# Side-chain swaps in a minibinder against a RelE/ParE family toxin

The starting design was a 90-residue minibinder that laid its first two helices against a type II toxin-antitoxin system RelE/ParE family toxin from Cyanophyceae. The structures and binding effects described here, however plausible, were computed and never measured.

Target sequence: MGNYSFSAPARQDLRQIKNYMAQFSLSAASRFLDAFEEKCRLLADFPEMGRSREELAPSLRSLPVDKYVIFYRQIENGIQVERVLSGYRDLDEVFSEDEEN

Starting binder: SNEIVGGGLTKDNYEKLQLMLKAIQKLFKKVEAEGTPEAKDELNAFMDGFAKFAKKRKIPAKTVVNFLKDQGVAPKNLKILKKAIKKIYQ

Modelled complex:
């Protein structure tokens, strides 16, 4: 059974999404987080279910959840979520090749 | 693996297809209840993932379709899943 973890940027992305949604509805924010966690569990077990996004960054994959997109990479025993972004963002700027490592 | 548990599937492939199908069946219900573009996008992504997994495991398309029938997938949902399988296996 696979595990999932979050990069520091992904944790910040989720906090910002939660805070944004909570401005309108606490229950909507809670339901999003529940759906998000469910999808992370599925991806940890089946990392190849997301579509390949090699054009954005090496080994990157994505899966939509509501109006957001989970960006993740497969790791030895599951996945690491790299970013959680709105589908309206300019993804080339987010995943520029200058890498923050 | 040559260990076949039924319908031409290894035990590992059978169990993994069942788990992915369970998730897809929930998404069919979500699309029926909500009807949003977002729910439909989620369903399509999971169906594509299912088909990609089966193709990578070199499971014949006919075997995947027979598996779906044996699992009791409703006829209208089976038709949709067949299209996703055909698209990916091409």

On binder helix 1, Lys16, Leu19 and Met20 gathered around target Phe46, and Lys26 formed a salt bridge with target Glu38. On helix 2, the binder's own Phe46 rested against target Lys39, Leu42, Met49 and Leu63. Binder Glu38 lay against target Asp66 and Lys67, while binder Glu42 and Lys56 paired with target Lys39 and Glu48, respectively. All swaps were made in the binder, each step starting from the current lead.

1. Introduced together, Ala23Phe, Glu42Val, Gly49Ile and Lys52Asn lowered the predicted affinity. Binder Glu42 had paired with target Lys39, which valine cannot do, while the other three positions had only grazed the target. The variant could not be placed reliably, so the lost charge and the added bulk were both merely possible causes.

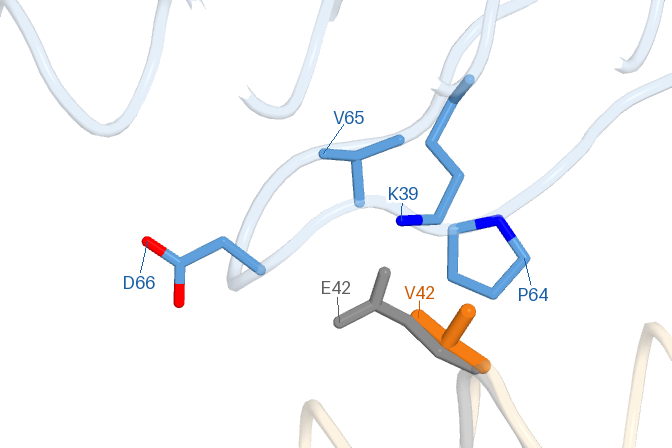
Glu42Val overlaid on the earlier pose near target Lys39 and Val65, with the old side chain gray, the new one orange and target residues blue. In every panel, a dashed line is a polar contact in that particular model; some don't hold up in repeat predictions, and the text doesn't count them.

2. For the Ala45Leu variant, predicted binding was on a par with the current lead. Alanine had touched target Pro64, whereas leucine reached target Gly50, Arg51 and Leu63. One set of contacts apparently made up for the other, and the swap was not kept.

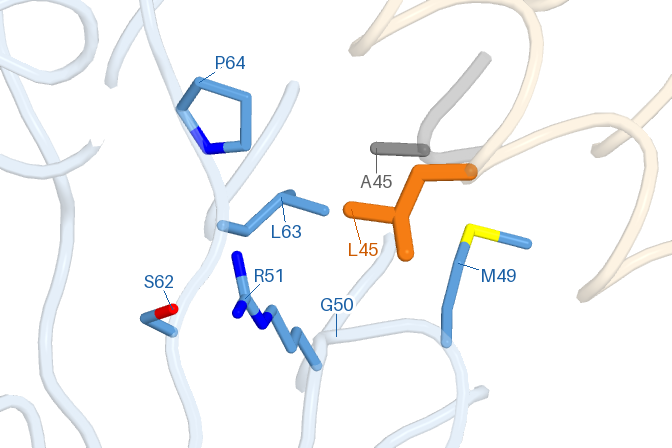
Ala45Leu with target Gly50, Arg51, Leu63 and Pro64.

3. Carrying Lys56Thr, the modelled complex appeared about as stable as the current lead. The salt bridge to target Glu48 gave way to a contact between threonine and target Phe46, suggesting that the bridge was either worth little or compensated for. Lysine stayed.

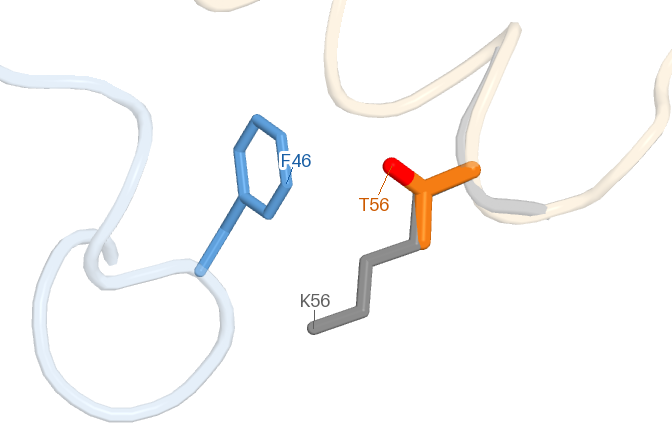
Lys56Thr beside target Phe46, with the old binder overlaid on the new pose.

4. The predicted outcome of Lys16Glu, Lys26Thr, Gly49Leu and Phe50Tyr for target engagement was a loss. The two lysines had met target Phe46 and Glu38, while binder positions 49 and 50 had just brushed target Met49. Losing the lysine contacts may have mattered, but no dependable structure emerged to show it.

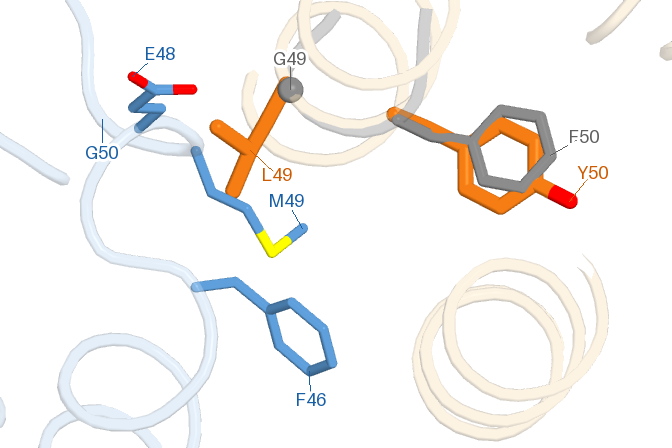
Gly49Leu and Phe50Tyr overlaid on the earlier pose near target Phe46, Glu48 and Met49.

5. With Phe53Trp, the binder's predicted hold on the target tightened. Phenylalanine had made no lasting contact, whereas tryptophan settled against target Phe46. The larger ring probably spanned a gap, covering more of an aromatic side chain already flanked by binder helix 1. This variant became the current lead.

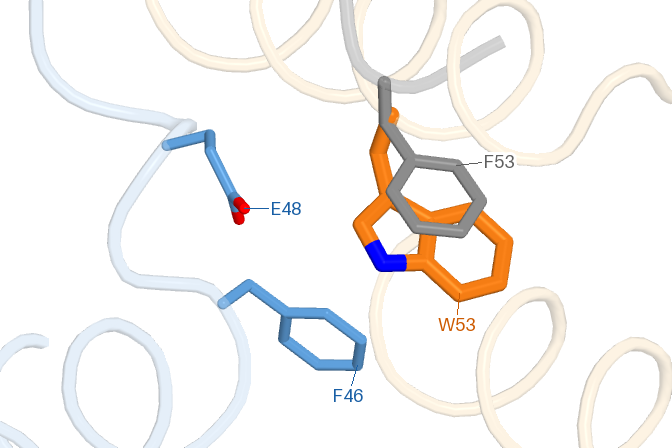
Phe53Trp with target Phe46 and Glu48.

6. Leu19Ile, Glu38Ile, Glu42Asp and Trp53Asn gave a severely compromised predicted affinity. In the current lead, Leu19 and Trp53 had covered target Phe46, and the two glutamates had engaged target Lys39 and the stretch from Pro64 to Lys67. The variant's placement was uncertain. Losing the tryptophan likely contributed, as might the shorter reach of aspartate.

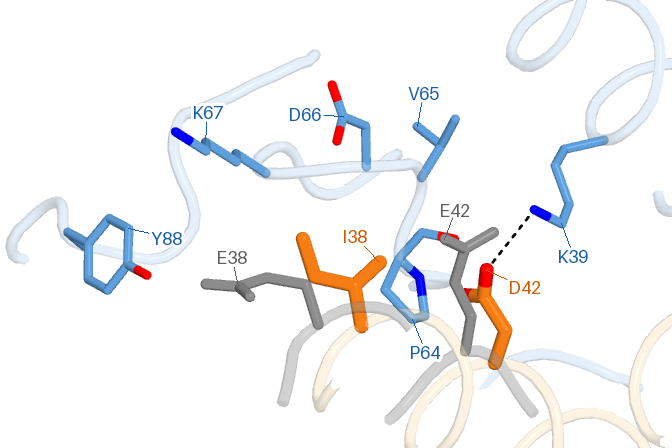
Glu42Asp and Glu38Ile with target Lys39, Asp66, Lys67 and Tyr88.

7. For the variant with Glu38Arg and Phe50Arg, computed binding showed a large loss. Binder Glu38 had lain against target Asp66 and Lys67, while binder Phe50 had hardly reached target Met49. No trustworthy pose resulted, so repulsion from target Lys67 and disturbed packing within the binder remained conjectures.

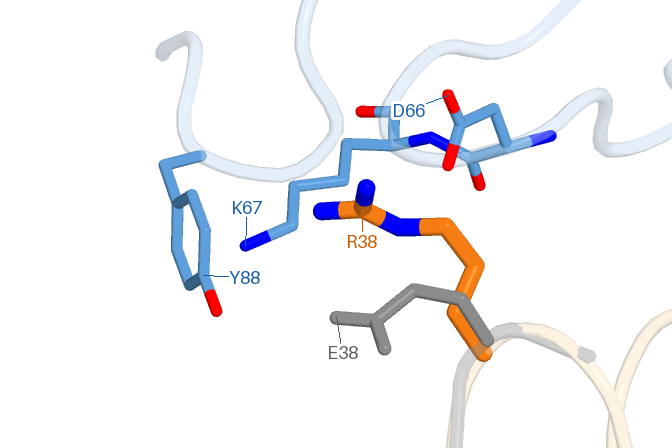
Glu38Arg overlaid on the earlier pose near target Asp66, Lys67 and Tyr88.

8. Carrying Lys16Val alone, the modelled complex appeared far less stable than the current lead. Lysine had leaned on target Phe46, and the variant had no well-defined binding position. A long, positively charged side chain can lie along an aromatic ring, whereas valine is short, neutral and less suited to a helix. Any of these differences could have been responsible.

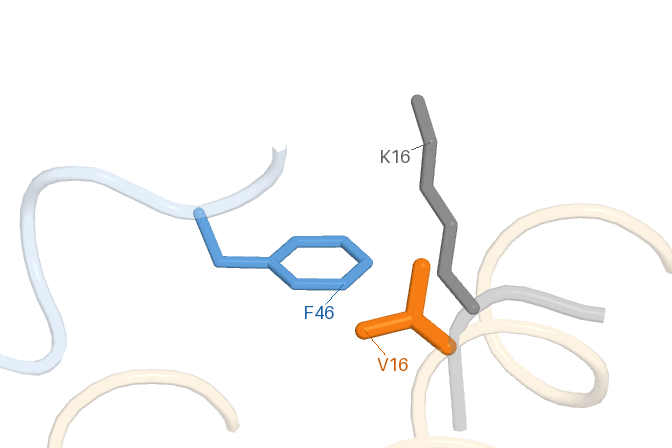
Lys16Val beside target Phe46.

9. The predicted outcome of Leu19Ile, Phe46Ile, Lys52Ile and Ile80Leu was a large improvement. Binder Ile19 still met target Phe46, and binder Ile46 retained only target Leu42 among the phenylalanine's partners. Binder Ile52 skimmed target Glu48, and position 80 stayed off the interface. Elsewhere, binder Ala23 closed on target Leu42 and binder Lys30 paired with target Asp66, although binder Glu42 drew near that same negative charge and binder Lys56 lost its salt bridge. A smaller residue at binder position 46 may have let the helices seat better, but no swap was isolated. All four entered the current lead.

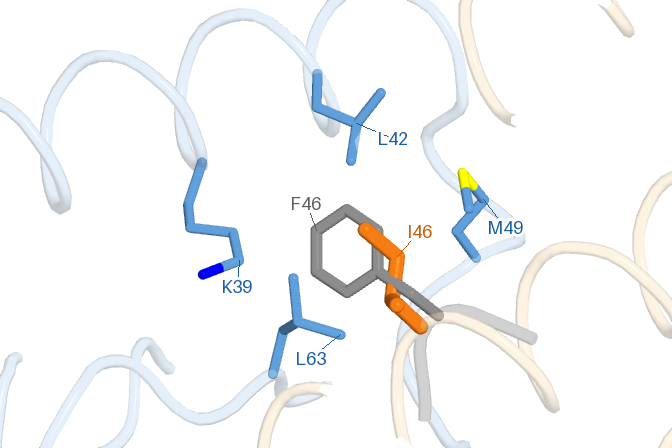
Phe46Ile with target Lys39, Leu42, Met49 and Leu63.

10. With Lys30Arg and Ile46Lys, the predicted hold loosened sharply. The binder sat differently: its position 30 lost the salt bridge to target Asp66, and its position 46 left target Leu42 for target Asp45 and Phe46. The cost of burying a charge in a hydrophobic patch plausibly drove the shift.

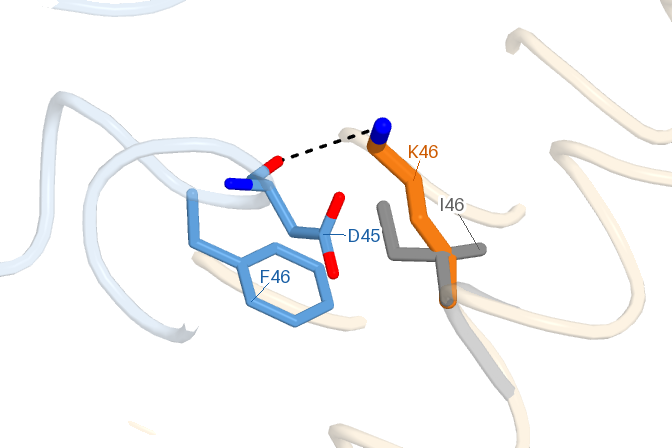
Ile46Lys near target Asp45 and Phe46, with the old binder overlaid on the new pose.

11. Introduced into the binder, Met20Leu and Ile52Arg improved the predicted affinity. Leucine preserved the contacts with target Phe46 and Met49. Where isoleucine had scarcely touched, arginine hydrogen-bonded to the backbone of target Glu48, Met49 and Gly50 and lay against target Arg51. Arginine offers several donors to a loop's carbonyls, which may have outweighed the nearby positive charge of target Arg61, though leucine could also have helped. Both swaps joined the current lead.

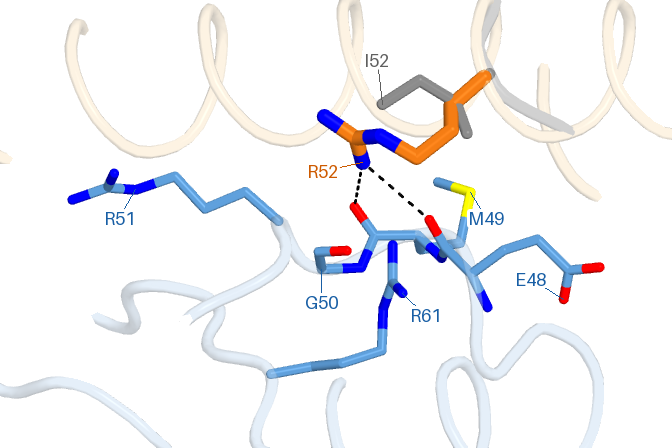
Ile52Arg with target Glu48, Met49, Gly50, Arg51 and Arg61.

12. For the variant with Lys16Arg, Ile19Lys, Arg52Glu and Trp53Tyr, predicted binding fell below the current lead. Binder positions 16, 19 and 53 all stayed on target Phe46, and the new lysine even paired with target Asp45. Binder Glu52, unable to donate hydrogen bonds as arginine had, lost touch with the target loop, which was a likely contributor.

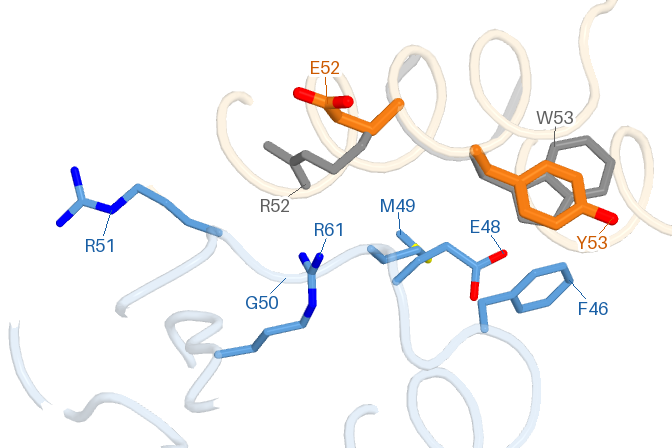
Arg52Glu and Trp53Tyr with target Phe46, Glu48, Met49 and Gly50.

13. Carrying Ala23Met and Lys26Arg, the modelled complex appeared roughly as stable as the current lead. Methionine reached target Glu38 and Lys39 as well as Leu42, and arginine maintained the salt bridge to target Glu38. Binder Ile46 moved from target Leu42 to Leu63, so the extra bulk seemed mainly to rearrange the packing. Neither swap was kept.

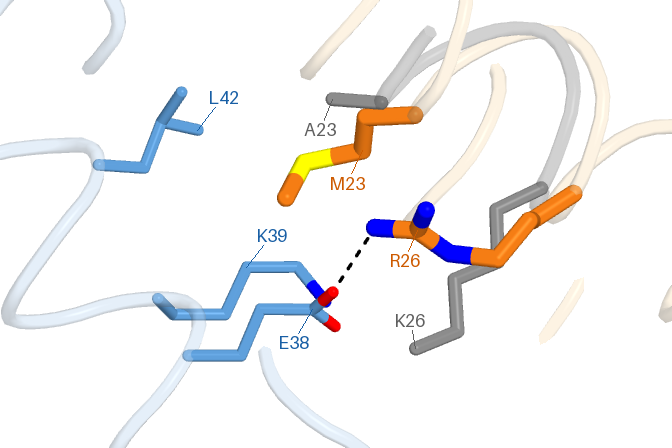
Ala23Met and Lys26Arg with target Glu38, Lys39 and Leu42.

14. The computed outcome of Glu38Lys and Trp53Asp for engagement was a loss. Binder position 38 gave up its hydrogen bond to target Tyr88 and its contact with target Asp66, leaving a lysine against target Lys67. Aspartate touched target Phe46 but no longer Glu48. Adjacent like charges and the missing aromatic ring were both plausible costs.

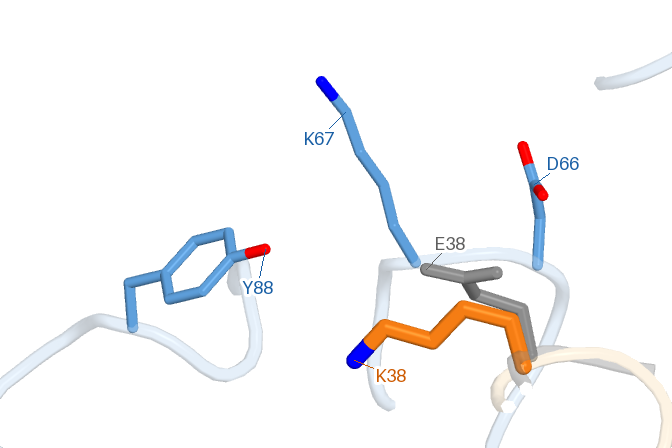
Glu38Lys with target Asp66, Lys67 and Tyr88.

15. With Tyr14Lys, Leu20Gln, Ile46Phe and Trp53Phe, the predicted hold loosened. Binder position 14 remained off the interface, glutamine put a polar group against target Phe46 and Met49, and binder position 53 lost target Glu48. Binder Phe46 regained its broad contacts, but binder Ala23 parted from target Leu42. This mirrored step 9 and was consistent with the ring propping helix 1 away, without proving it.

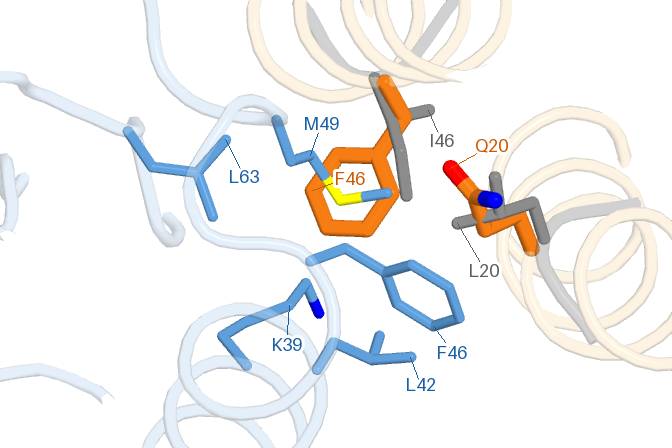
Ile46Phe and Leu20Gln with target Leu42, Phe46, Met49 and Leu63.

16. Together, Glu38Asn, Gly49His, Arg52Ile and Trp53Met greatly reduced the predicted affinity. Asparagine bonded to the backbone of target Asp66 instead of to Tyr88, and histidine pressed against target Phe46, Glu48 and Met49. However, binder positions 52 and 53 lost their contacts, and binder Glu42 lost its bond to the target backbone. Bulk in place of glycine may have wedged helix 2 outward, compounding the removal of arginine and tryptophan.

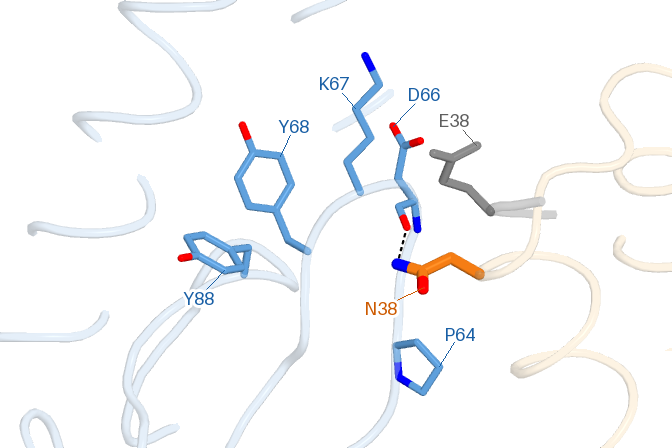
Glu38Asn with target Asp66, Lys67 and Tyr88.

17. For the variant with Glu38Arg and Glu42Gln, the result was a predicted loss of binding. Arginine stayed against target Asp66 and Lys67 but lacked the bond to target Tyr88. Glutamine kept the bond to the backbone of target Asp66 but not the salt bridge to target Lys39. Packing on target Leu42 and Glu48 also thinned. Acidic side chains seemed the better match for these two target lysines.

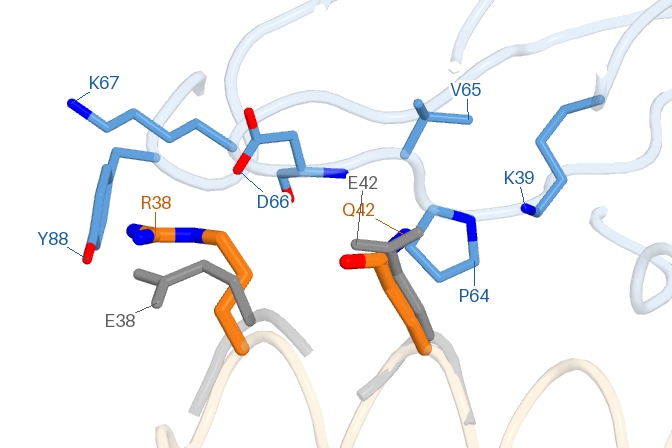
Glu42Gln and Glu38Arg with target Lys39, Asp66, Lys67 and Tyr88.

The best design overall came from step 11. It carried Leu19Ile, Met20Leu, Phe46Ile, Lys52Arg (by way of isoleucine), Phe53Trp and Ile80Leu, and was predicted to bind far better than the start, through a confidently modelled interface.

Final binder: SNEIVGGGLTKDNYEKLQILLKAIQKLFKKVEAEGTPEAKDELNAIMDGFARWAKKRKIPAKTVVNFLKDQGVAPKNLKLLKKAIKKIYQ

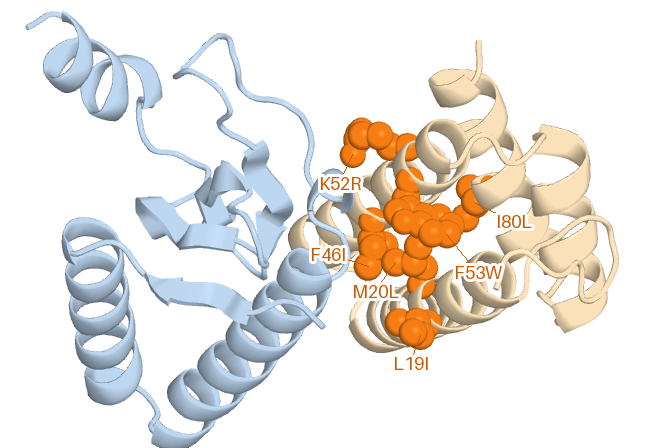
The whole final complex, with the target pale blue, the binder pale orange and side chains that differ from the start as orange spheres.

The predictions favored a binder that surrounded target Phe46, using a long basic side chain at position 16, aliphatic residues at 19 and 20, and tryptophan at 53. Binder Lys16 and Trp53 had the clearest support, since each was tested by a single swap. Combined swaps pointed to a medium-sized hydrophobic residue at binder position 46, facing target Leu42 and Met49, and to arginine at 52, bonding to the target backbone from Glu48 to Gly50. They also favored glutamates at binder positions 38 and 42, the first facing target Lys67 and Tyr88 and the second target Lys39. Binder position 26 accepted lysine or arginine opposite target Glu38, and binder positions 23, 45 and 56 each tolerated a swap without gain.

The predictions argued against valine at binder position 16 and, less directly, against a charge at 46, bulk at 49, and giving up either interface glutamate, Arg52 or Trp53.